Scientist: What is the starting design, and how does it sit on its target?

Colleague: It is a 65-residue helical minibinder against the UPF0102 protein HND50_14805 from a Calditrichota bacterium. All the structures and binding outcomes here are computational predictions, not measurements.

Scientist: The target sequence, possibly one domain of the protein, is: MGNKTANQVLGKKGEQLAKKYLEQAGHNIIAENYRSGRSELDIISQKDSTVVVSEVKSFYSKPLGAAEFRVNKRKQQQIIKGVYGFLSENPKYEGQDVRLDVIVVDFSSYPANITHHQSAFYDDGDY

The starting binder is: PSPEERKALFEESVLRIEAGGNALEIARYLRENHPEVFRGVLAVFEPGMTEEEAFAKLEAEEAAQ

Predicted starting complex, target first:
């Protein structure tokens, strides 16, 4: 309880804000912090028969145009593996389209600035 | 203050509040001395209200102690 880092606190608060944002955008939240093997998926939701997996990145302030909005290849591969695990463990979602999003939460303004990058990456088979 | 100094103060303030530090003292200092950092701290802990409402809530909590 008292041993958190600032990054951990911002991450948790950012995930809470991203969840609220997705709900307000019409998503039904399926899971938060879903673990499958060594992978962890931040938010899994559904909208219009599409399963959406959202990676949440939180900052106090970020430079404009910075590439850190991107998810590196190793993290992308971990997320994709987690998605396959999720679908195997939850067969009712098999056959639905899957979308991989990034949500950026910037706490340097009030309210926090949220940027939603839909379809930020995909499984192209290139490891 | 530099952007790096604002970030460090923000992070310290967030950790102190999360650990149960005196949120009212921290918030009052930040509002008076570092309003940009104060807004960031509000964005973390009081995301559902206006800046005025958040500050009034903090003052009411102090008065109730």

Which parts meet?

Colleague: The binder's first helix lies against the target's Lys4, Thr5, Ala6, Val9, Leu10 and Tyr60. Its third helix and the following loop meet the target's Lys13, Leu17, Phe107, Tyr110 and Ala112, and its fourth helix also reaches Tyr110. Each variant is compared with the template, meaning the best design so far.

Scientist: What does Glu11Lys/Arg39Glu do to the binder?

Colleague: Computed binding goes down. Position 11 in the first helix still rests on the target's Ala6, and position 39 in the third on its Tyr110, but the binder's Glu51 loses hold of that tyrosine. Either charge reversal could be responsible.

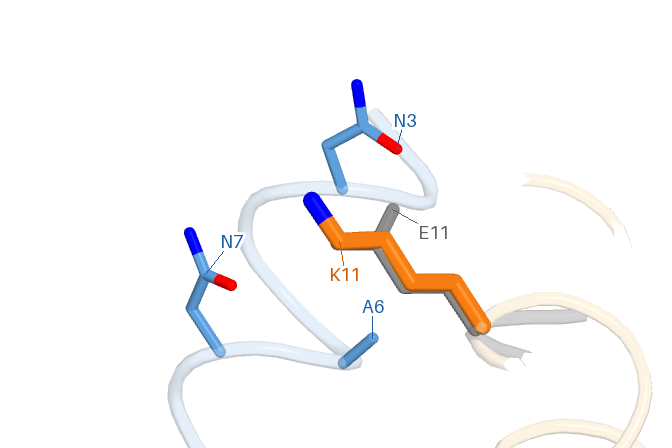
Glu11Lys near the target's Asn3, Ala6 and Asn7, with the old side chain gray, the new one orange and target residues blue. Each close-up shows one of several predicted models, with close polar atoms joined by dashes; the description keeps to bonds found in a majority of the models.

Scientist: And Arg6Leu/Leu42Ile?

Colleague: That variant ranks lower in the prediction. Position 6 in the first helix only grazes the target's Tyr60 either way. Ile42 in the third helix keeps leucine's contact with the target's Tyr110, but the binder's Arg39 leaves that ring and its Ala43 leaves the target's Ala112. Isoleucine branches nearer the backbone, which may disturb its neighbours.

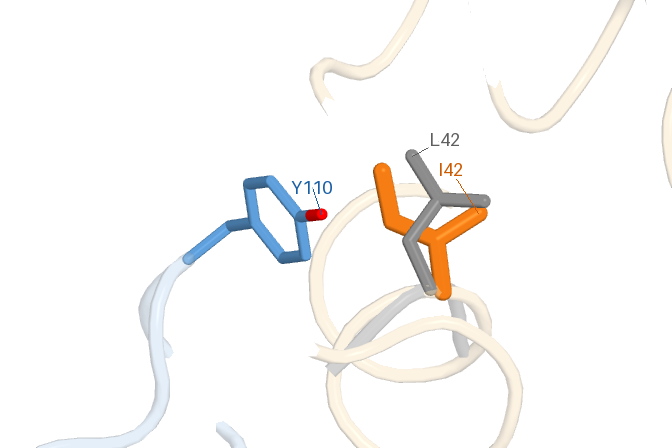
Leu42Ile beside the target's Tyr110.

Scientist: What about Glu46Tyr/Thr50Gly?

Colleague: Predicted binding is essentially unchanged. Both sit in the loop after the third helix. Position 46 hydrogen-bonds to the target's Tyr110 through its backbone, which tyrosine also supplies, and position 50 stays at the fringe of that same residue.

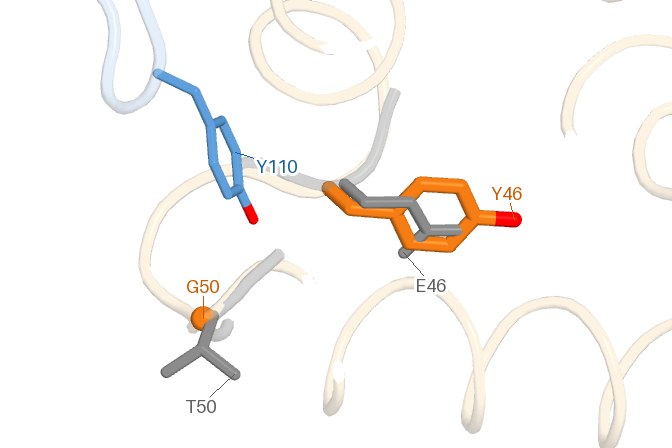
Glu46Tyr and Thr50Gly with the target's Tyr110.

Scientist: How does Gly40Ser/Glu46Arg fare?

Colleague: It comes out ahead in the prediction and becomes the template. Gly40 in the third helix hardly reaches the target's Tyr60 and Phe107, whereas serine settles against Tyr60 and hydrogen-bonds to the backbone of Phe107. A small hydroxyl side chain suits a gap beside exposed backbone. Arg46 keeps the existing backbone bond, so serine is the likelier contributor, though this pair alone cannot establish that.

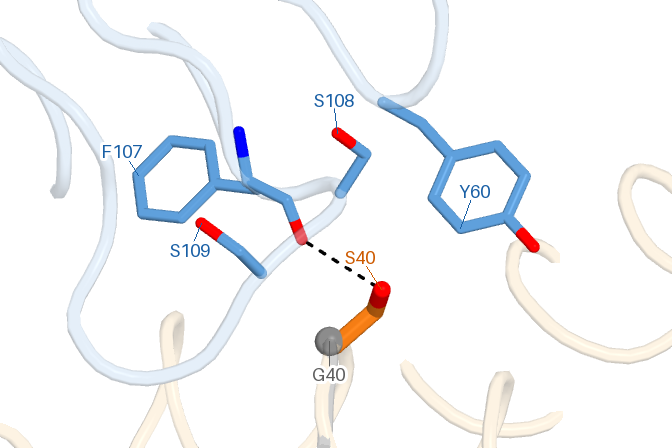
Gly40Ser with the target's Tyr60, Phe107, Ser108 and Ser109.

Scientist: What happens with Glu62Asp?

Colleague: It is a predicted gain, and the template takes it on. This shortens an acidic side chain in the fourth helix, but neither version has a steady contact with the target, so the interface doesn't explain the result.

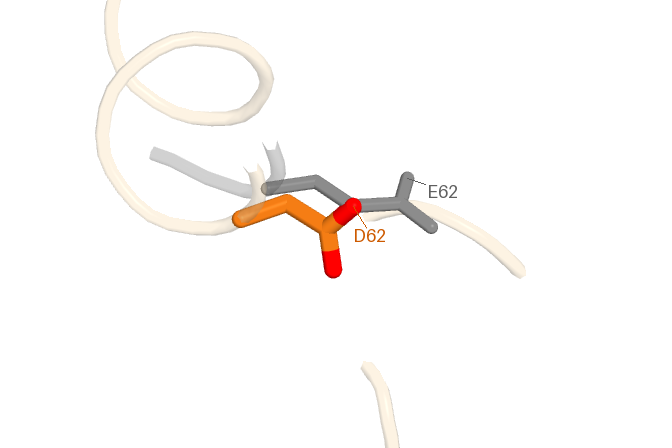
Glu62Asp, with no target residue close enough to be drawn.

Scientist: And Lys7Leu/Leu42Tyr?

Colleague: Computed binding drops sharply. Leu7 in the first helix lies on the target's Tyr60 as lysine does, and Tyr42 still meets the target's Tyr110, but the binder's Arg39 loses its contact there. The larger ring may crowd that spot, although removing the charge at 7 could matter too.

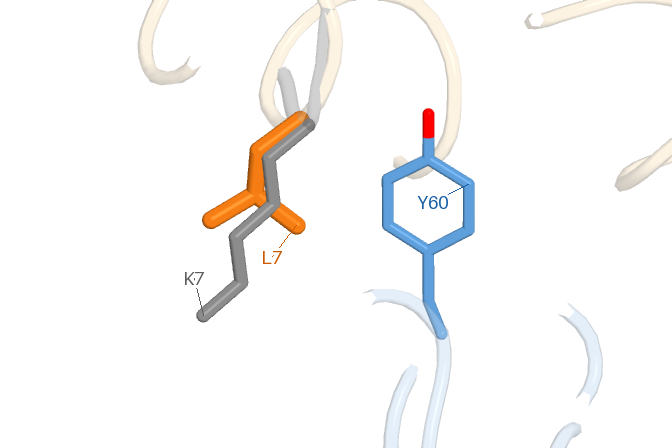
Lys7Leu against the target's Tyr60.

Scientist: What does Leu42Ile/Ala54Gly give?

Colleague: A large predicted loss. Ile42 now only brushes the target's Tyr110, and position 54 in the fourth helix loses its faint touch. The backbone bond to Tyr110 from the binder's Arg46 gives way to one from Thr50, and the binder's Ala43 leaves the target's Ala112. Glycine tends to loosen helices, so both mutations may unsettle this corner.

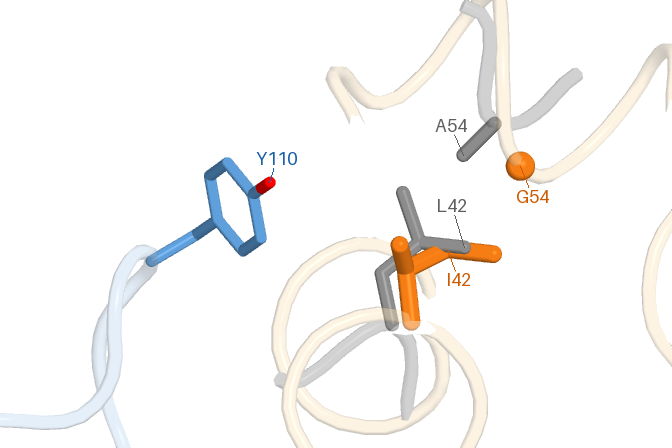
Leu42Ile and Ala54Gly around the target's Tyr110.

Scientist: How about Phe45Trp?

Colleague: It is expected to hurt badly. Phe45, at the end of the third helix, lies against the target's Lys13. Tryptophan keeps that contact and also reaches the target's Val9, so the contacts show no obvious fault. The bigger ring may simply fit poorly; touching more of the target need not help.

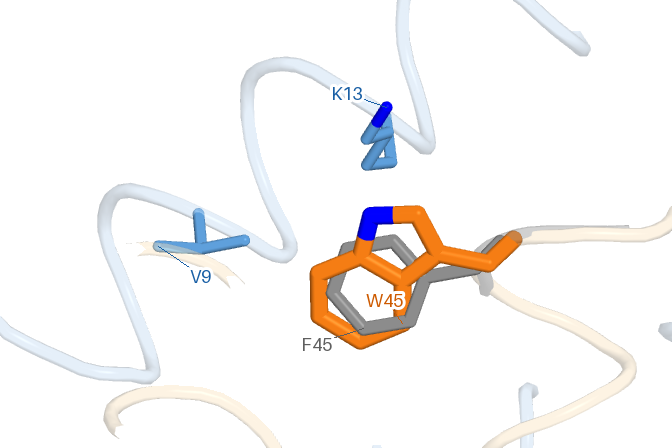
Phe45Trp with the target's Val9 and Lys13.

Scientist: And Leu15Phe/Glu18Tyr, in the first helix?

Colleague: That pair falls far behind in the prediction. Leu15 covers the target's Thr5 and Ala6, while phenylalanine keeps only Thr5. Tyr18 stays on the target's Val9 but, being uncharged, cannot keep glutamate's salt bridge to its Lys4. Either loss could contribute.

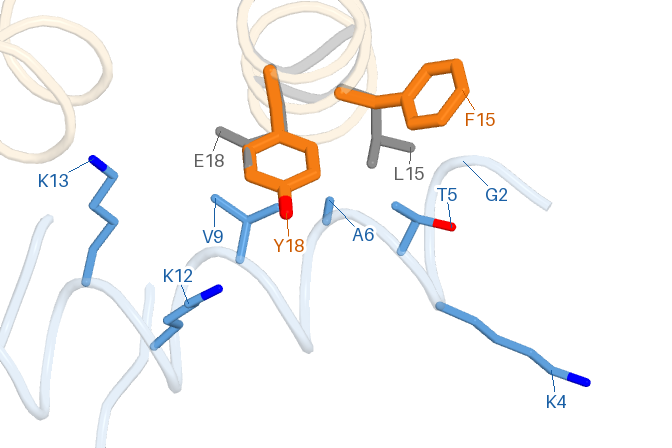
Leu15Phe and Glu18Tyr near the target's Lys4, Thr5, Ala6 and Val9.

Scientist: What comes of Glu18Thr/Ala54Trp?

Colleague: Computed binding goes down a long way. Short, neutral Thr18 gives up the salt bridge and scarcely reaches the target's Val9, while Trp54 finds no lasting contact. The binder's Arg39 and Glu51 come off the target's Tyr110, though its Gly48 gains a backbone bond there. The missing charge is a plausible cause, but so is the added bulk at 54.

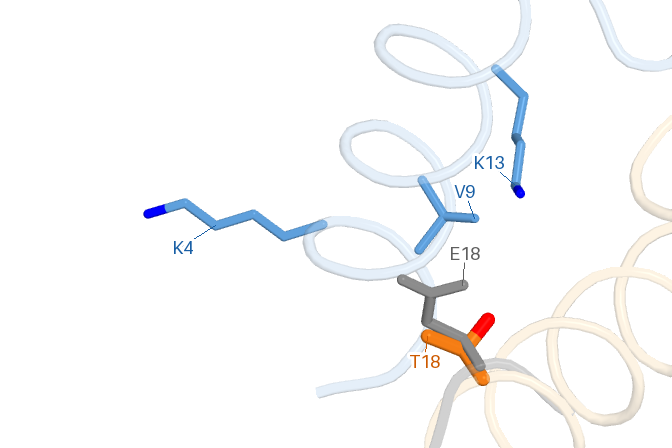
Glu18Thr with the target's Lys4, Val9 and Lys13.

Scientist: And Glu18Asp/Phe38Leu?

Colleague: It ranks higher in the prediction, and both mutations join the template. Aspartate is shorter but still acidic, and retains the salt bridge to the target's Lys4 and the contact with its Val9. Position 38 in the third helix has no stable target contact before or after. The contacts don't reveal which mutation helps.

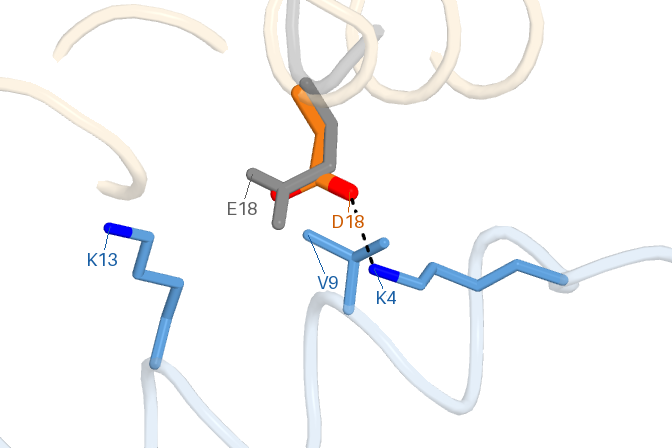
Glu18Asp with the target's Lys4, Val9 and Lys13.

Scientist: What is the effect of Phe10Leu?

Colleague: It is expected to hurt. The binder's Phe10, in the first helix, spans the target's Leu10 and Tyr60, and the smaller leucine reaches only Tyr60. The binder's Ser40 also slips off Tyr60. Its Glu11 gains packing and a hydrogen bond there, and its Ala43 meets the target's Phe107, but these apparently don't make up for the ring.

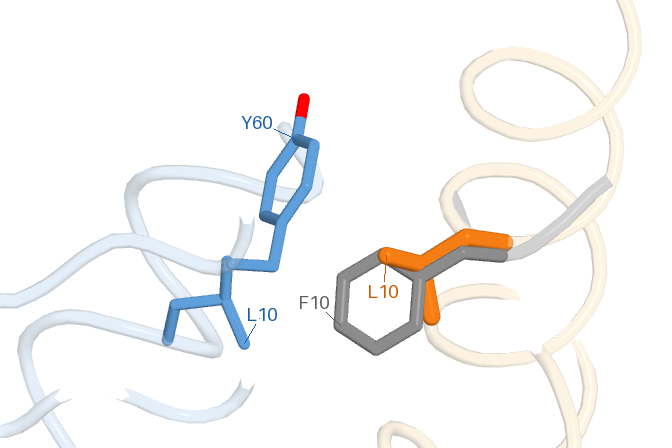
The binder's Phe10Leu with the target's Leu10 and Tyr60.

Scientist: How does Val44Glu/Glu51Asp do?

Colleague: It ranks far lower, and the prediction no longer places the binder reliably. In the template, Val44 in the third helix nestles against the target's Lys13 and Phe107, while Glu51 in the fourth only skims its Tyr110. I suspect the cost of burying a charge at 44, but the mutations aren't separated.

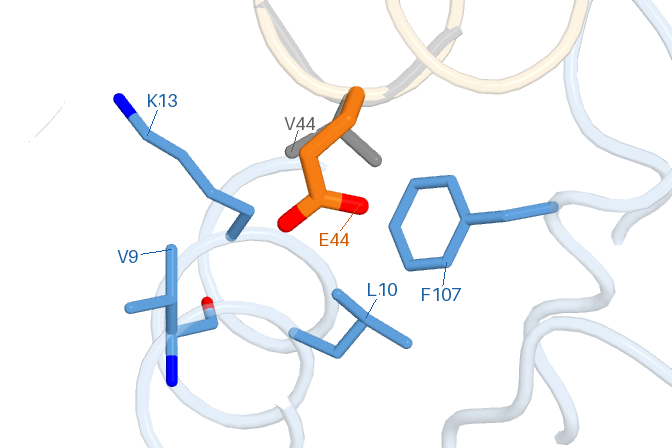
Val44Glu laid onto the template's pose, with the target's Val9, Leu10, Lys13 and Phe107.

Scientist: What about Phe10Tyr/Glu11Phe?

Colleague: The predicted loss is large, with no dependable binding arrangement to inspect. The mutations add a hydroxyl to the ring lying on the target's Leu10 and Tyr60, and put a bulky ring where glutamate meets its Ala6. Either might be hard to accommodate.

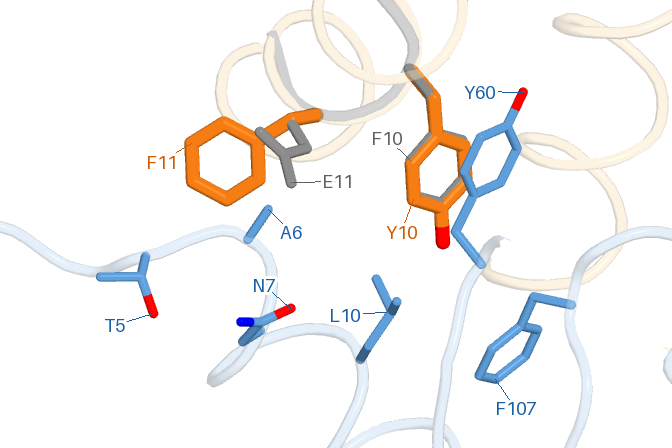
Phe10Tyr and Glu11Phe laid onto the template's pose, near the target's Ala6, Leu10 and Tyr60.

Scientist: And Val44Ala?

Colleague: Computed binding goes down. Alanine still touches the target's Lys13 and Phe107, but the binder's Val14 loses the contact it has in the template with the target's Leu10. Valine's extra methyl groups probably fill this hydrophobic patch better and support the packing nearby.

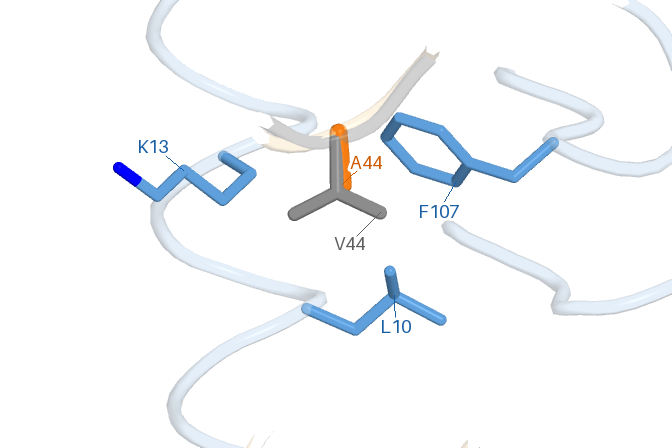
Val44Ala with the target's Leu10, Lys13 and Phe107.

Scientist: Where does Lys7Tyr/Glu51Ala land?

Colleague: Behind the template in the prediction. Tyr7 keeps lysine's contact with the target's Tyr60, and Ala51 sits more firmly on its Tyr110 than glutamate does. Both mutations remove a charge, but the contacts leave the loss unexplained.

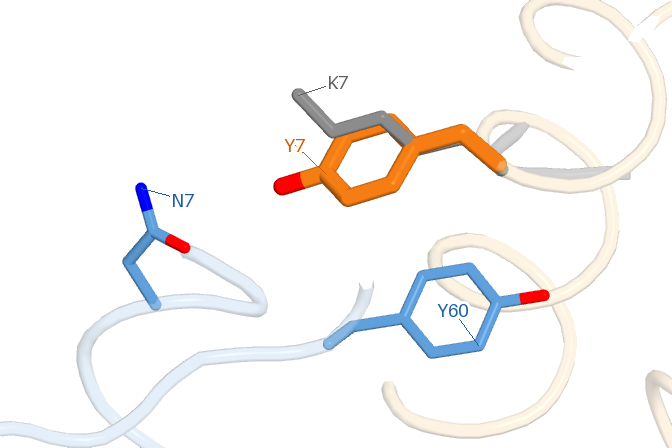
Lys7Tyr with the target's Asn7 and Tyr60.

Scientist: What does Arg6Gln/Phe10Glu do?

Colleague: It is expected to hurt severely, and the binder's placement becomes uncertain. Arg6 is only marginally in touch with the target's Tyr60, so the likelier cause is putting a charge where phenylalanine covers the target's Leu10 and Tyr60.

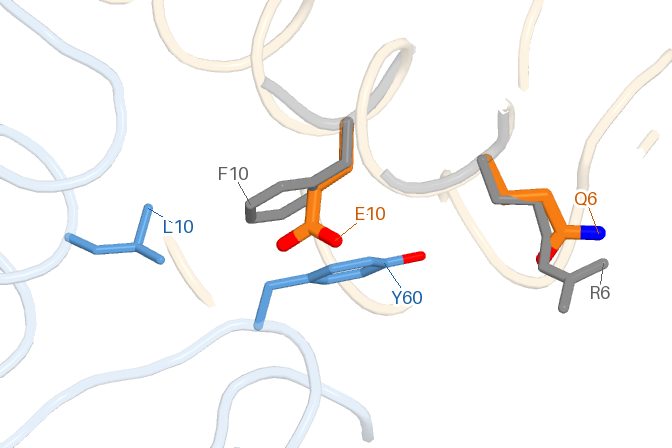
Arg6Gln and Phe10Glu laid onto the template's pose, with the target's Leu10 and Tyr60.

Scientist: And Arg46Glu?

Colleague: Computed binding holds about level, so the template keeps arginine. The backbone bond to the target's Tyr110 survives the charge reversal. Since this restores the original residue at little apparent cost, it points to Ser40 as the source of the gain from Gly40Ser/Glu46Arg.

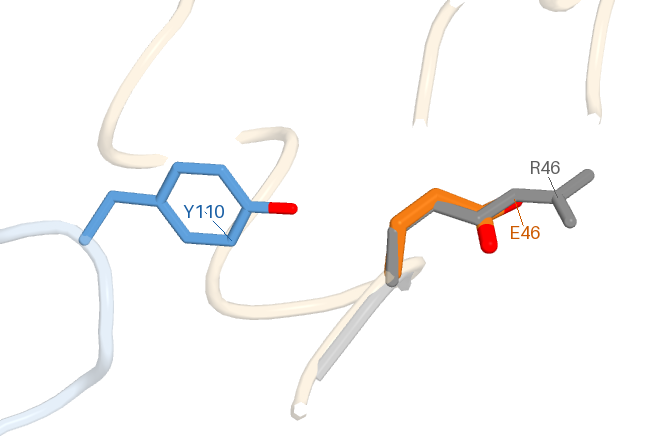
Arg46Glu beside the target's Tyr110.

Scientist: Which design is best overall?

Colleague: The one carrying Glu18Asp/Phe38Leu/Gly40Ser/Glu46Arg/Glu62Asp. It ranks far higher than the start in the prediction, with a confidently modelled interface.

Its sequence is: PSPEERKALFEESVLRIDAGGNALEIARYLRENHPEVLRSVLAVFRPGMTEEEAFAKLEAEDAAQ

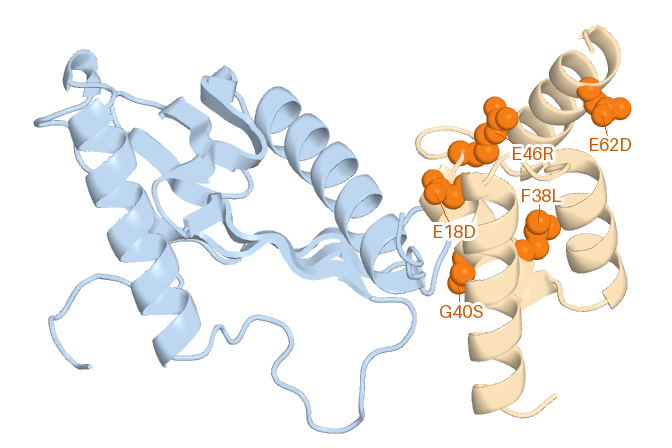
The final complex, with the target pale blue, the binder pale orange and side chains that differ from the start as orange spheres.

Scientist: So what does this target want from a binder?

Colleague: The predictions favor well-fitted hydrophobic side chains: the binder's Phe10 across the target's Leu10 and Tyr60, Val44 against its Lys13 and Phe107, and Phe45 along its Lys13. They also favor serine at binder position 40, bonding to the target's Phe107 backbone. An acid at 18 facing the target's Lys4, and leucines at 15 and 42 against its Thr5 and Tyr110, look worth keeping, though that evidence comes from paired mutations. Position 46 holds the target's Tyr110 through its backbone and tolerates varied side chains.

Avoid shrinking the binder's Phe10 or Val44, or enlarging its Phe45. Charges at 10 or 44 and neutral residues at 18 also appear only in variants with large predicted losses.